# Designing a nanobody against a DUF5626 domain-containing protein

Target, the DUF5626 domain-containing protein from Lactobacillus crispatus: MKRTLILLTSAIMSVSSITLINEKSYPTEVIATTTWKKGMPKRLIGNWRHRPDTLEIRKNSVYVMPDNGAAVSKTKRIISRRIKRNQYQYKVFWREGGSYTGKITIKHTKKGMYAVFEGTSYKKMRN

Starting nanobody, numbered sequentially along the chain: DVQLQASGGGSVQAGGSLRLSCVASQNLSSFLYMGWYRQVPGSQRERVALISIDKTDYAGSVEGRFTISRDNAKNSIYLQMNNLKPEDSAVYYCRAYFARAYWGQGTQVTVSS

All structures and binding effects here are computed predictions, not experimental results.

## CDR1 and CDR3

Q: What does S29K/S30I/L32N, in CDR1, do to the starting design?

A: It is predicted to bind better and becomes the reference. Binder Leu32 lies against target Tyr63, Val72 and Lys74. Asn32 keeps Tyr63, reaches Ala71 and hydrogen-bonds to Lys74 and the Val72 backbone. Binder position 29 loses its backbone hydrogen bond to Lys74, which Lys29 and Ile30 only graze. Asparagine's amide plausibly suits this partly polar site, though the three changes share the credit.

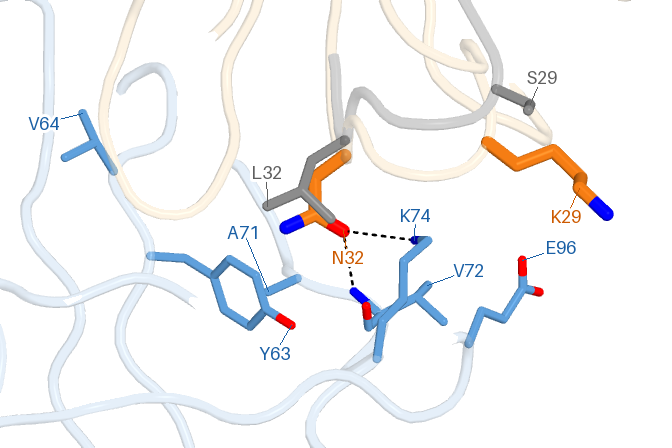
L32N and S29K near target Tyr63, Val72 and Lys74, with old side chains gray, new ones orange and target residues blue. Here and below, any dashes link polar atoms that lie close in one sampled model; the text follows the consensus of the predictions, so the two can differ.

Q: How does Y33M/F98V/R100K, spanning CDR1 and CDR3, compare?

A: Predicted binding is far worse, with no reliable pose. In the reference, binder Tyr33 rests on target Pro66 and Gly69 and hydrogen-bonds to the Ala70 backbone. Binder Phe98 touches target Tyr63 and Trp94, and binder Arg100 forms a salt bridge with target Glu118. Two aromatic rings and a guanidinium group go at once, so no single loss can be blamed.

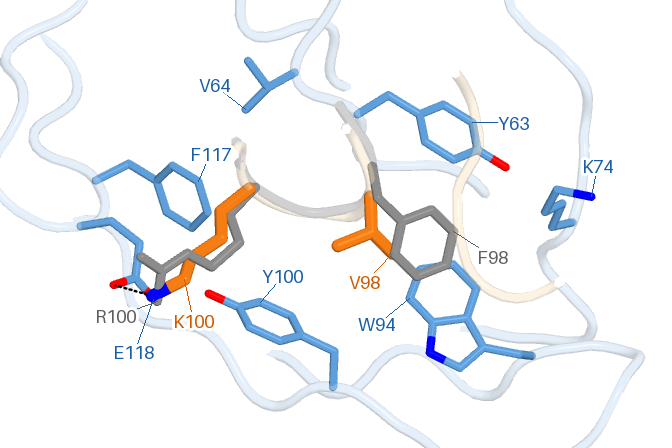
R100K and F98V with target Tyr63, Trp94, Phe117 and Glu118.

Q: What happens with K29H/A99L, in the same two loops?

A: This design is predicted to bind worse. Binder His29 makes a backbone hydrogen bond to target Lys74. Binder Leu99 keeps alanine's contacts with target Trp94 and Tyr100 and extends to Phe117 and Glu118. It also takes over the backbone hydrogen bond to target Val64 from binder Phe98, which leaves Tyr63, suggesting that the extra bulk shifts CDR3.

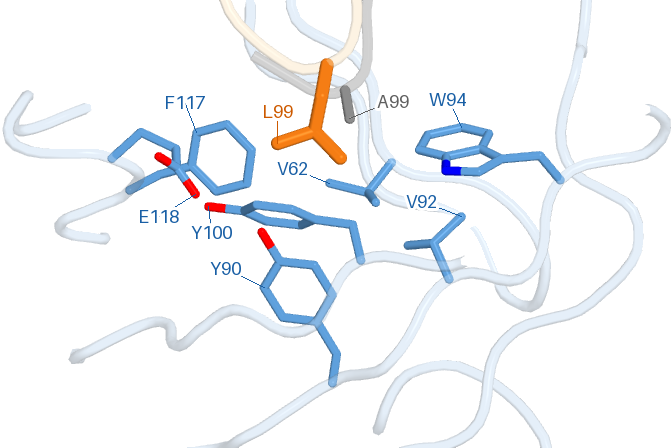
A99L beside target Trp94, Tyr100, Phe117 and Glu118.

Q: And I30W/Y33I/A99F?

A: Predicted binding is about the same, so the reference stays. Binder Trp30 reaches target Trp94 and Glu96. Binder Ile33 covers target Pro66, Gly69, Ala70 and Ala71 but lacks tyrosine's hydrogen bond. Binder Phe99 behaves like leucine, again taking the Val64 bond from its neighbour. Added packing may offset the losses.

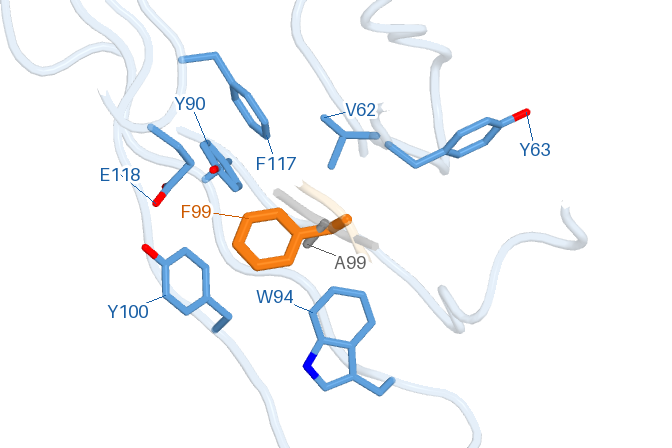
A99F among target Trp94, Tyr100, Phe117 and Glu118.

## CDR1 and the target loop around Ala70

Q: What is the effect of Y33F alone?

A: The design is predicted to bind far worse, and the model cannot place it with confidence. Phenylalanine lacks only the hydroxyl, the likely source of binder Tyr33's hydrogen bond to the target Ala70 backbone. That bond probably matters, although the design with Ile33 manages without it, perhaps helped by its other changes.

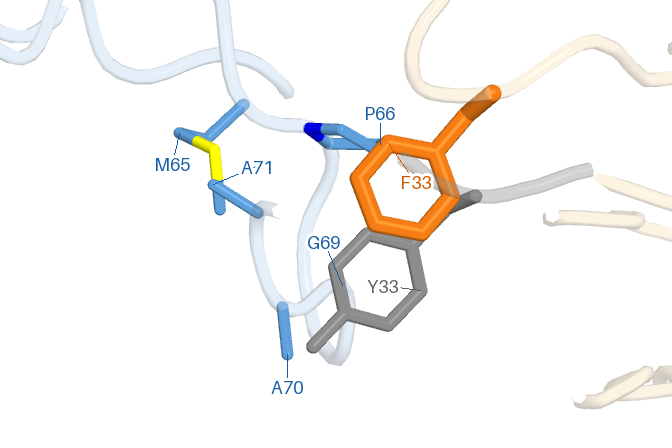
Y33F next to target Pro66, Gly69 and Ala70.

Q: What does restoring leucine with N32L do?

A: Far worse binding is predicted, again without a dependable pose. Leucine is similar in size to binder Asn32, but its side chain cannot hydrogen-bond to target Lys74 or the Val72 backbone. The starting design does dock with Leu32, so the need for asparagine may depend on its CDR1 neighbours.

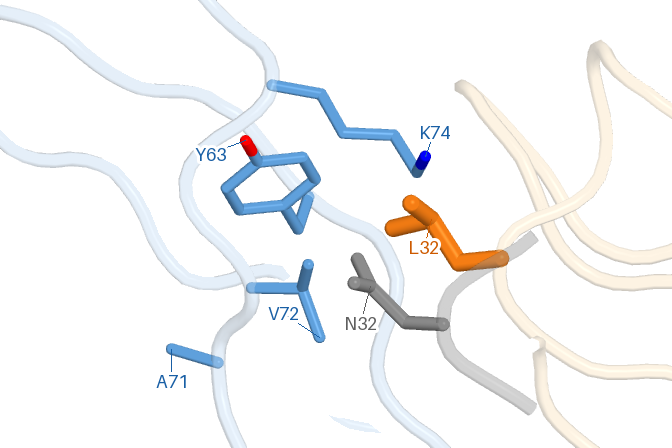
N32L beside target Tyr63, Ala71, Val72 and Lys74.

Q: How does Y33H/R100L fare?

A: It is predicted to bind far worse and has no trustworthy pose. Histidine at binder position 33 may be too short to reach the target Ala70 backbone. Leucine at binder position 100 cannot form arginine's salt bridge with target Glu118. Either could be responsible.

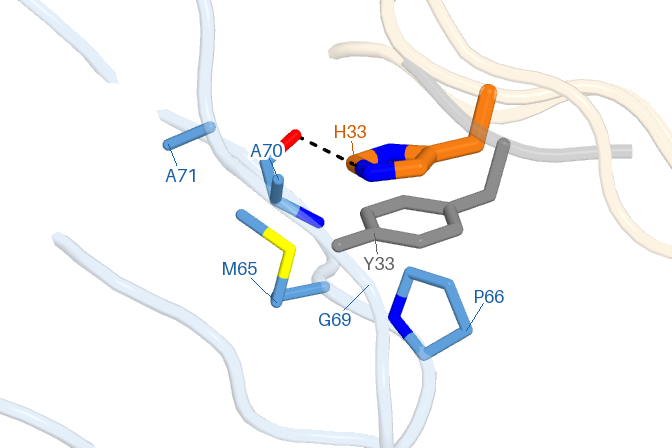
Y33H near target Met65, Pro66, Gly69 and Ala70.

## CDR2 and the start of CDR3

Q: What follows from I53E/F98G, in CDR2 and CDR3?

A: The pair is predicted to bind better and becomes the reference. Binder Ile53 has no steady contact, whereas Glu53 forms a salt bridge with target Lys74. Binder Gly98 gives up the ring's packing on target Tyr63 and Trp94 but keeps the backbone hydrogen bond to Val64. In CDR1, Lys29 now meets target Glu96 and Ile30 meets Trp94. Both the new charge pair and the freed space could contribute.

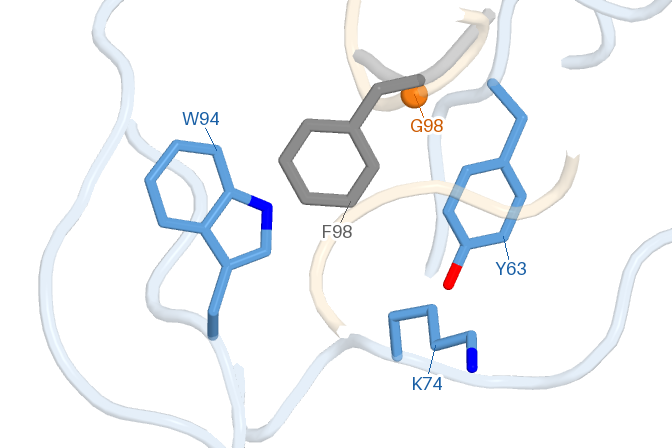
F98G with target Tyr63, Lys74 and Trp94.

Q: What about R95K, at the base of CDR3?

A: This design is predicted to bind far better, and it is carried forward as the reference. Binder Lys95 forms a salt bridge with target Asp53, just as arginine does. Binder Asn32 regains target Tyr63 and Ala99 regains Trp94, while a few other contacts disappear. The slimmer lysine may let the loops settle, but the contacts do not explain so large an effect.

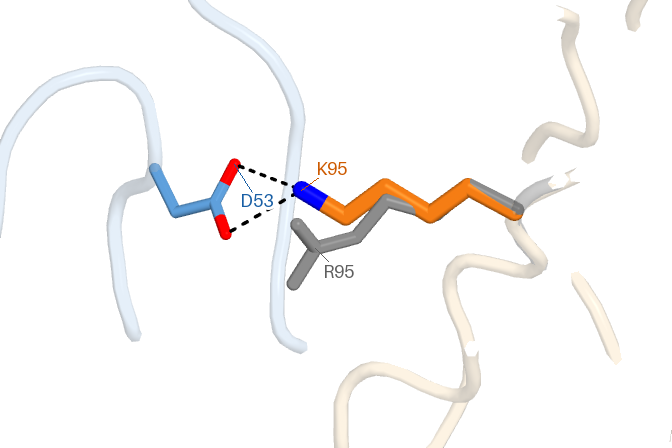
R95K facing target Asp53.

Q: Where does E53Q/Y97V lead?

A: Predicted binding is far worse, and no convincing pose emerges. Neutral glutamine at binder position 53 cannot form the salt bridge with target Lys74. In CDR3, valine is much smaller than binder Tyr97, which lies across target Val64, Met65 and Pro66. This design cannot separate the two losses.

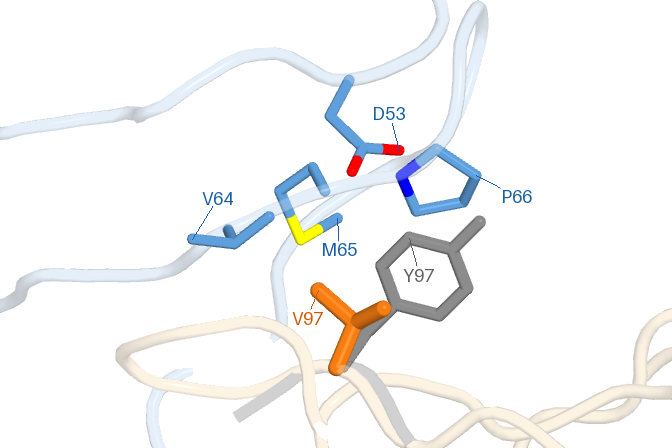
Y97V, laid onto the earlier design's pose, with target Asp53, Val64, Met65 and Pro66.

## The end of CDR3 and the middle of CDR1

Q: What does A101S/Y102V do at the end of CDR3?

A: It is predicted to bind far worse. Binder Ala101 only brushes target Asp53 and Val64, while Ser101 packs on Val64 and makes a backbone hydrogen bond to Glu118. Binder Val102 loses tyrosine's faint contact with target Tyr100. Elsewhere, binder Ala99 leaves target Tyr100, and Asn32 and Tyr33 leave Met65, hinting at a wider shift.

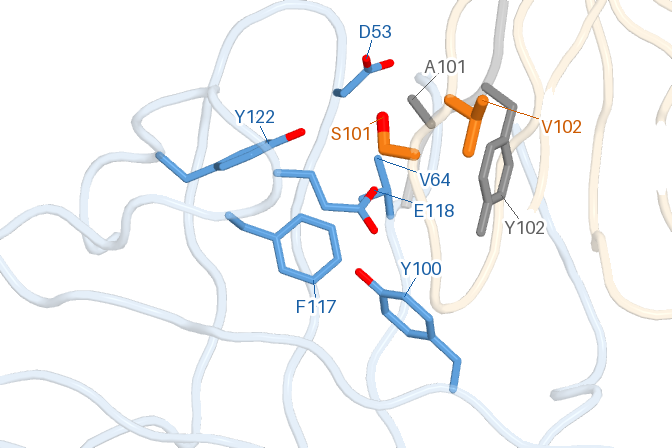
A101S and Y102V near target Val64, Tyr100 and Glu118.

Q: How does N32F, in CDR1, compare?

A: The prediction is far worse binding. Binder Phe32 lies against target Tyr63, Lys74 and Trp94, abandoning asparagine's contacts with Met65, Ala71 and Val72 and its hydrogen bond to the Val72 backbone. Binder Ile30 also loses Trp94. As with leucine, a nonpolar side chain seems a poor substitute for the amide.

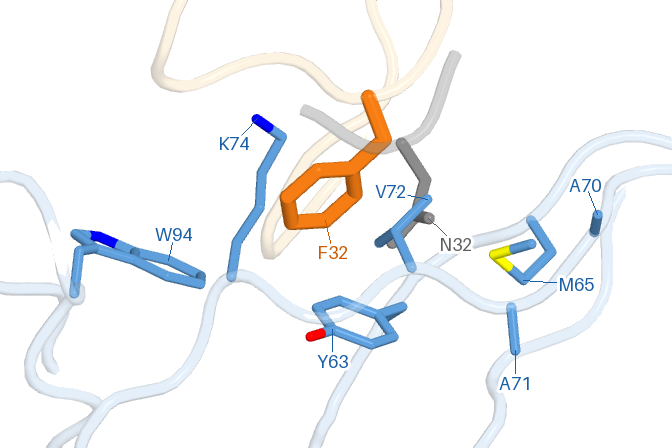
N32F among target Tyr63, Val72, Lys74 and Trp94.

Q: What does Y102V do by itself?

A: It too is predicted to bind far worse, so A101S is not needed to explain the earlier drop. The only loss is binder Tyr102's faint contact with target Tyr100, which hardly accounts for the result. The tyrosine may instead support the shape of CDR3.

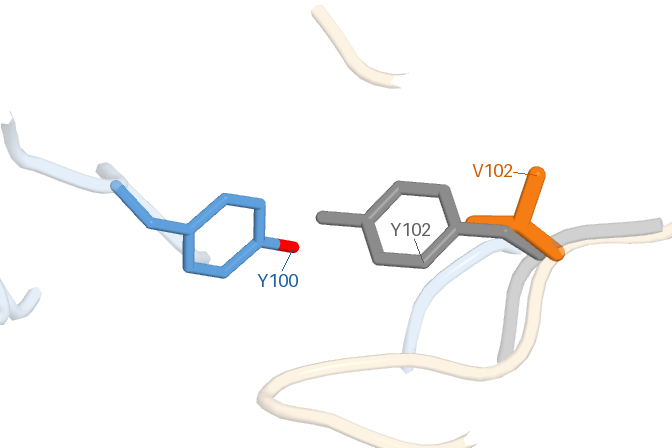
Y102V near target Tyr100.

## CDR3 and the target strands

Q: What is the result of K29S/A99T?

A: This design is predicted to bind worse. In CDR1, Ser29 trades lysine's contact with target Glu96 for a backbone hydrogen bond to Lys74. Binder Thr99 hydrogen-bonds to the target Val62 backbone and keeps Tyr100 but loses Trp94. The new bonds may not repay the lost packing, though neither change is tested alone.

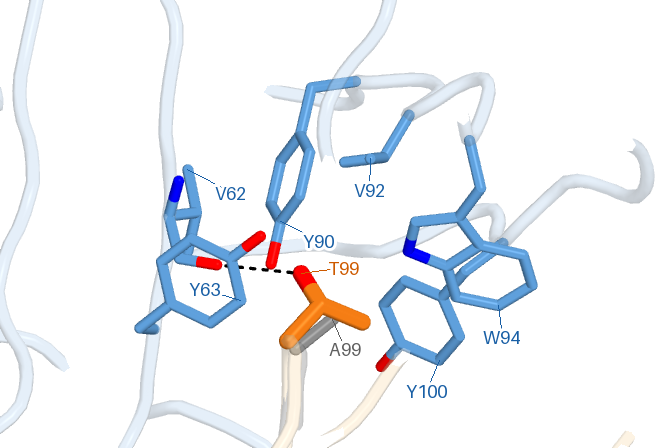
A99T with target Val62, Trp94 and Tyr100.

Q: What happens with Y97D?

A: Binding is predicted to be far worse. Binder Asp97 keeps target Val64 but loses Met65 and Pro66, and its negative charge sits close to target Asp53. Repulsion and the loss of a ring from this nonpolar stretch probably both count.

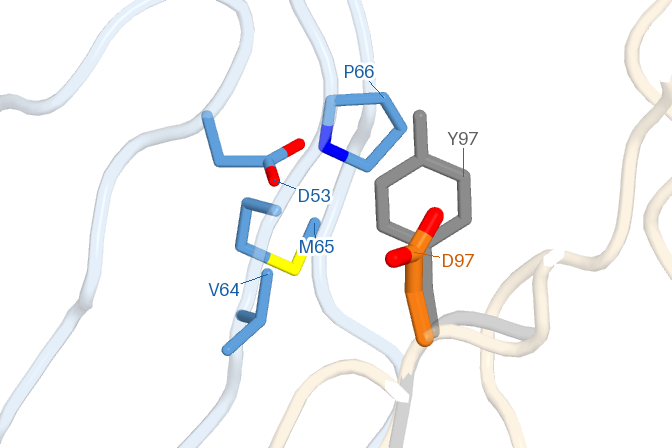
Y97D beside target Asp53, Val64, Met65 and Pro66.

Q: And K29S/Y97G?

A: This design is predicted to bind far worse, with no reliable pose. Binder position 29 loses the lysine that meets target Glu96, and Gly97 has no side chain to cover target Val64, Met65 and Pro66. Since an earlier design docks with Ser29 and every replacement of Tyr97 fares poorly, the missing ring is the likelier cause.

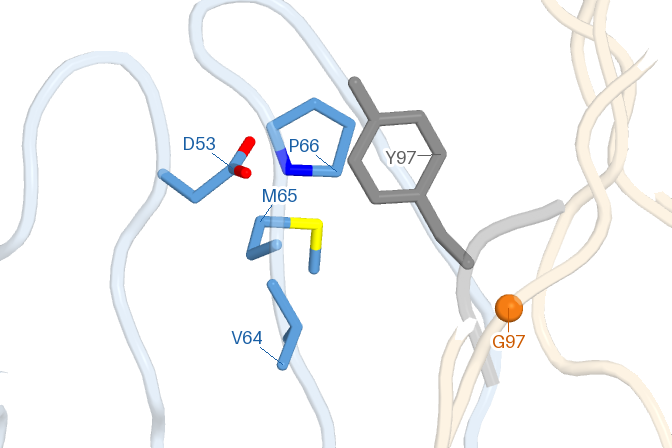
Y97G with target Asp53, Val64, Met65 and Pro66.

## The whole interface

The best design carries S29K/S30I/L32N/I53E/R95K/F98G. It has a confidently modelled interface and is predicted to bind far better than the start.

Final sequence: DVQLQASGGGSVQAGGSLRLSCVASQNLKIFNYMGWYRQVPGSQRERVALISEDKTDYAGSVEGRFTISRDNAKNSIYLQMNNLKPEDSAVYYCKAYGARAYWGQGTQVTVSS

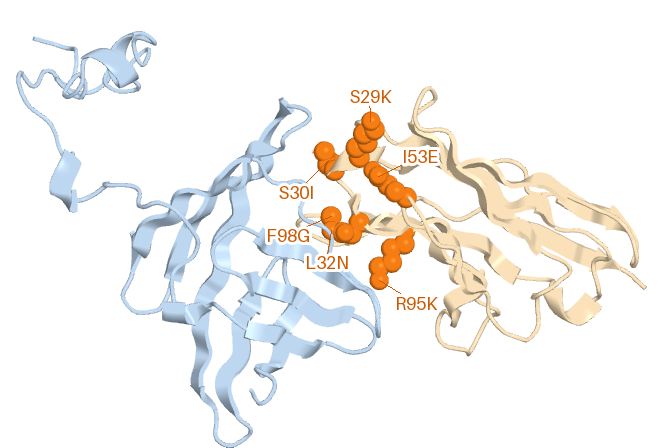
The final complex, with the target pale blue, the binder pale orange and side chains that differ from the start as orange spheres.

The predictions favor a binder that covers the target stretch from Val64 to Pro66 with Tyr97 and hydrogen-bonds to the Val64 backbone through position 98, where glycine suffices. In CDR1, they favor Asn32 and Tyr33, which bond to the target backbone at Val72 and Ala70.

Three salt bridges surround this core: binder Lys95 with target Asp53, binder Glu53 with target Lys74, and binder Arg100 with target Glu118. Only the preference for lysine over arginine at 95 is tested alone. Binder Ile30 and Ala99 rest on target Trp94, and no design with a larger residue at 99 improves predicted binding.

The predictions argue against nonpolar side chains at binder position 32, phenylalanine at 33, and small or acidic residues at 97. They also favor keeping binder Tyr102, even though it scarcely reaches the target.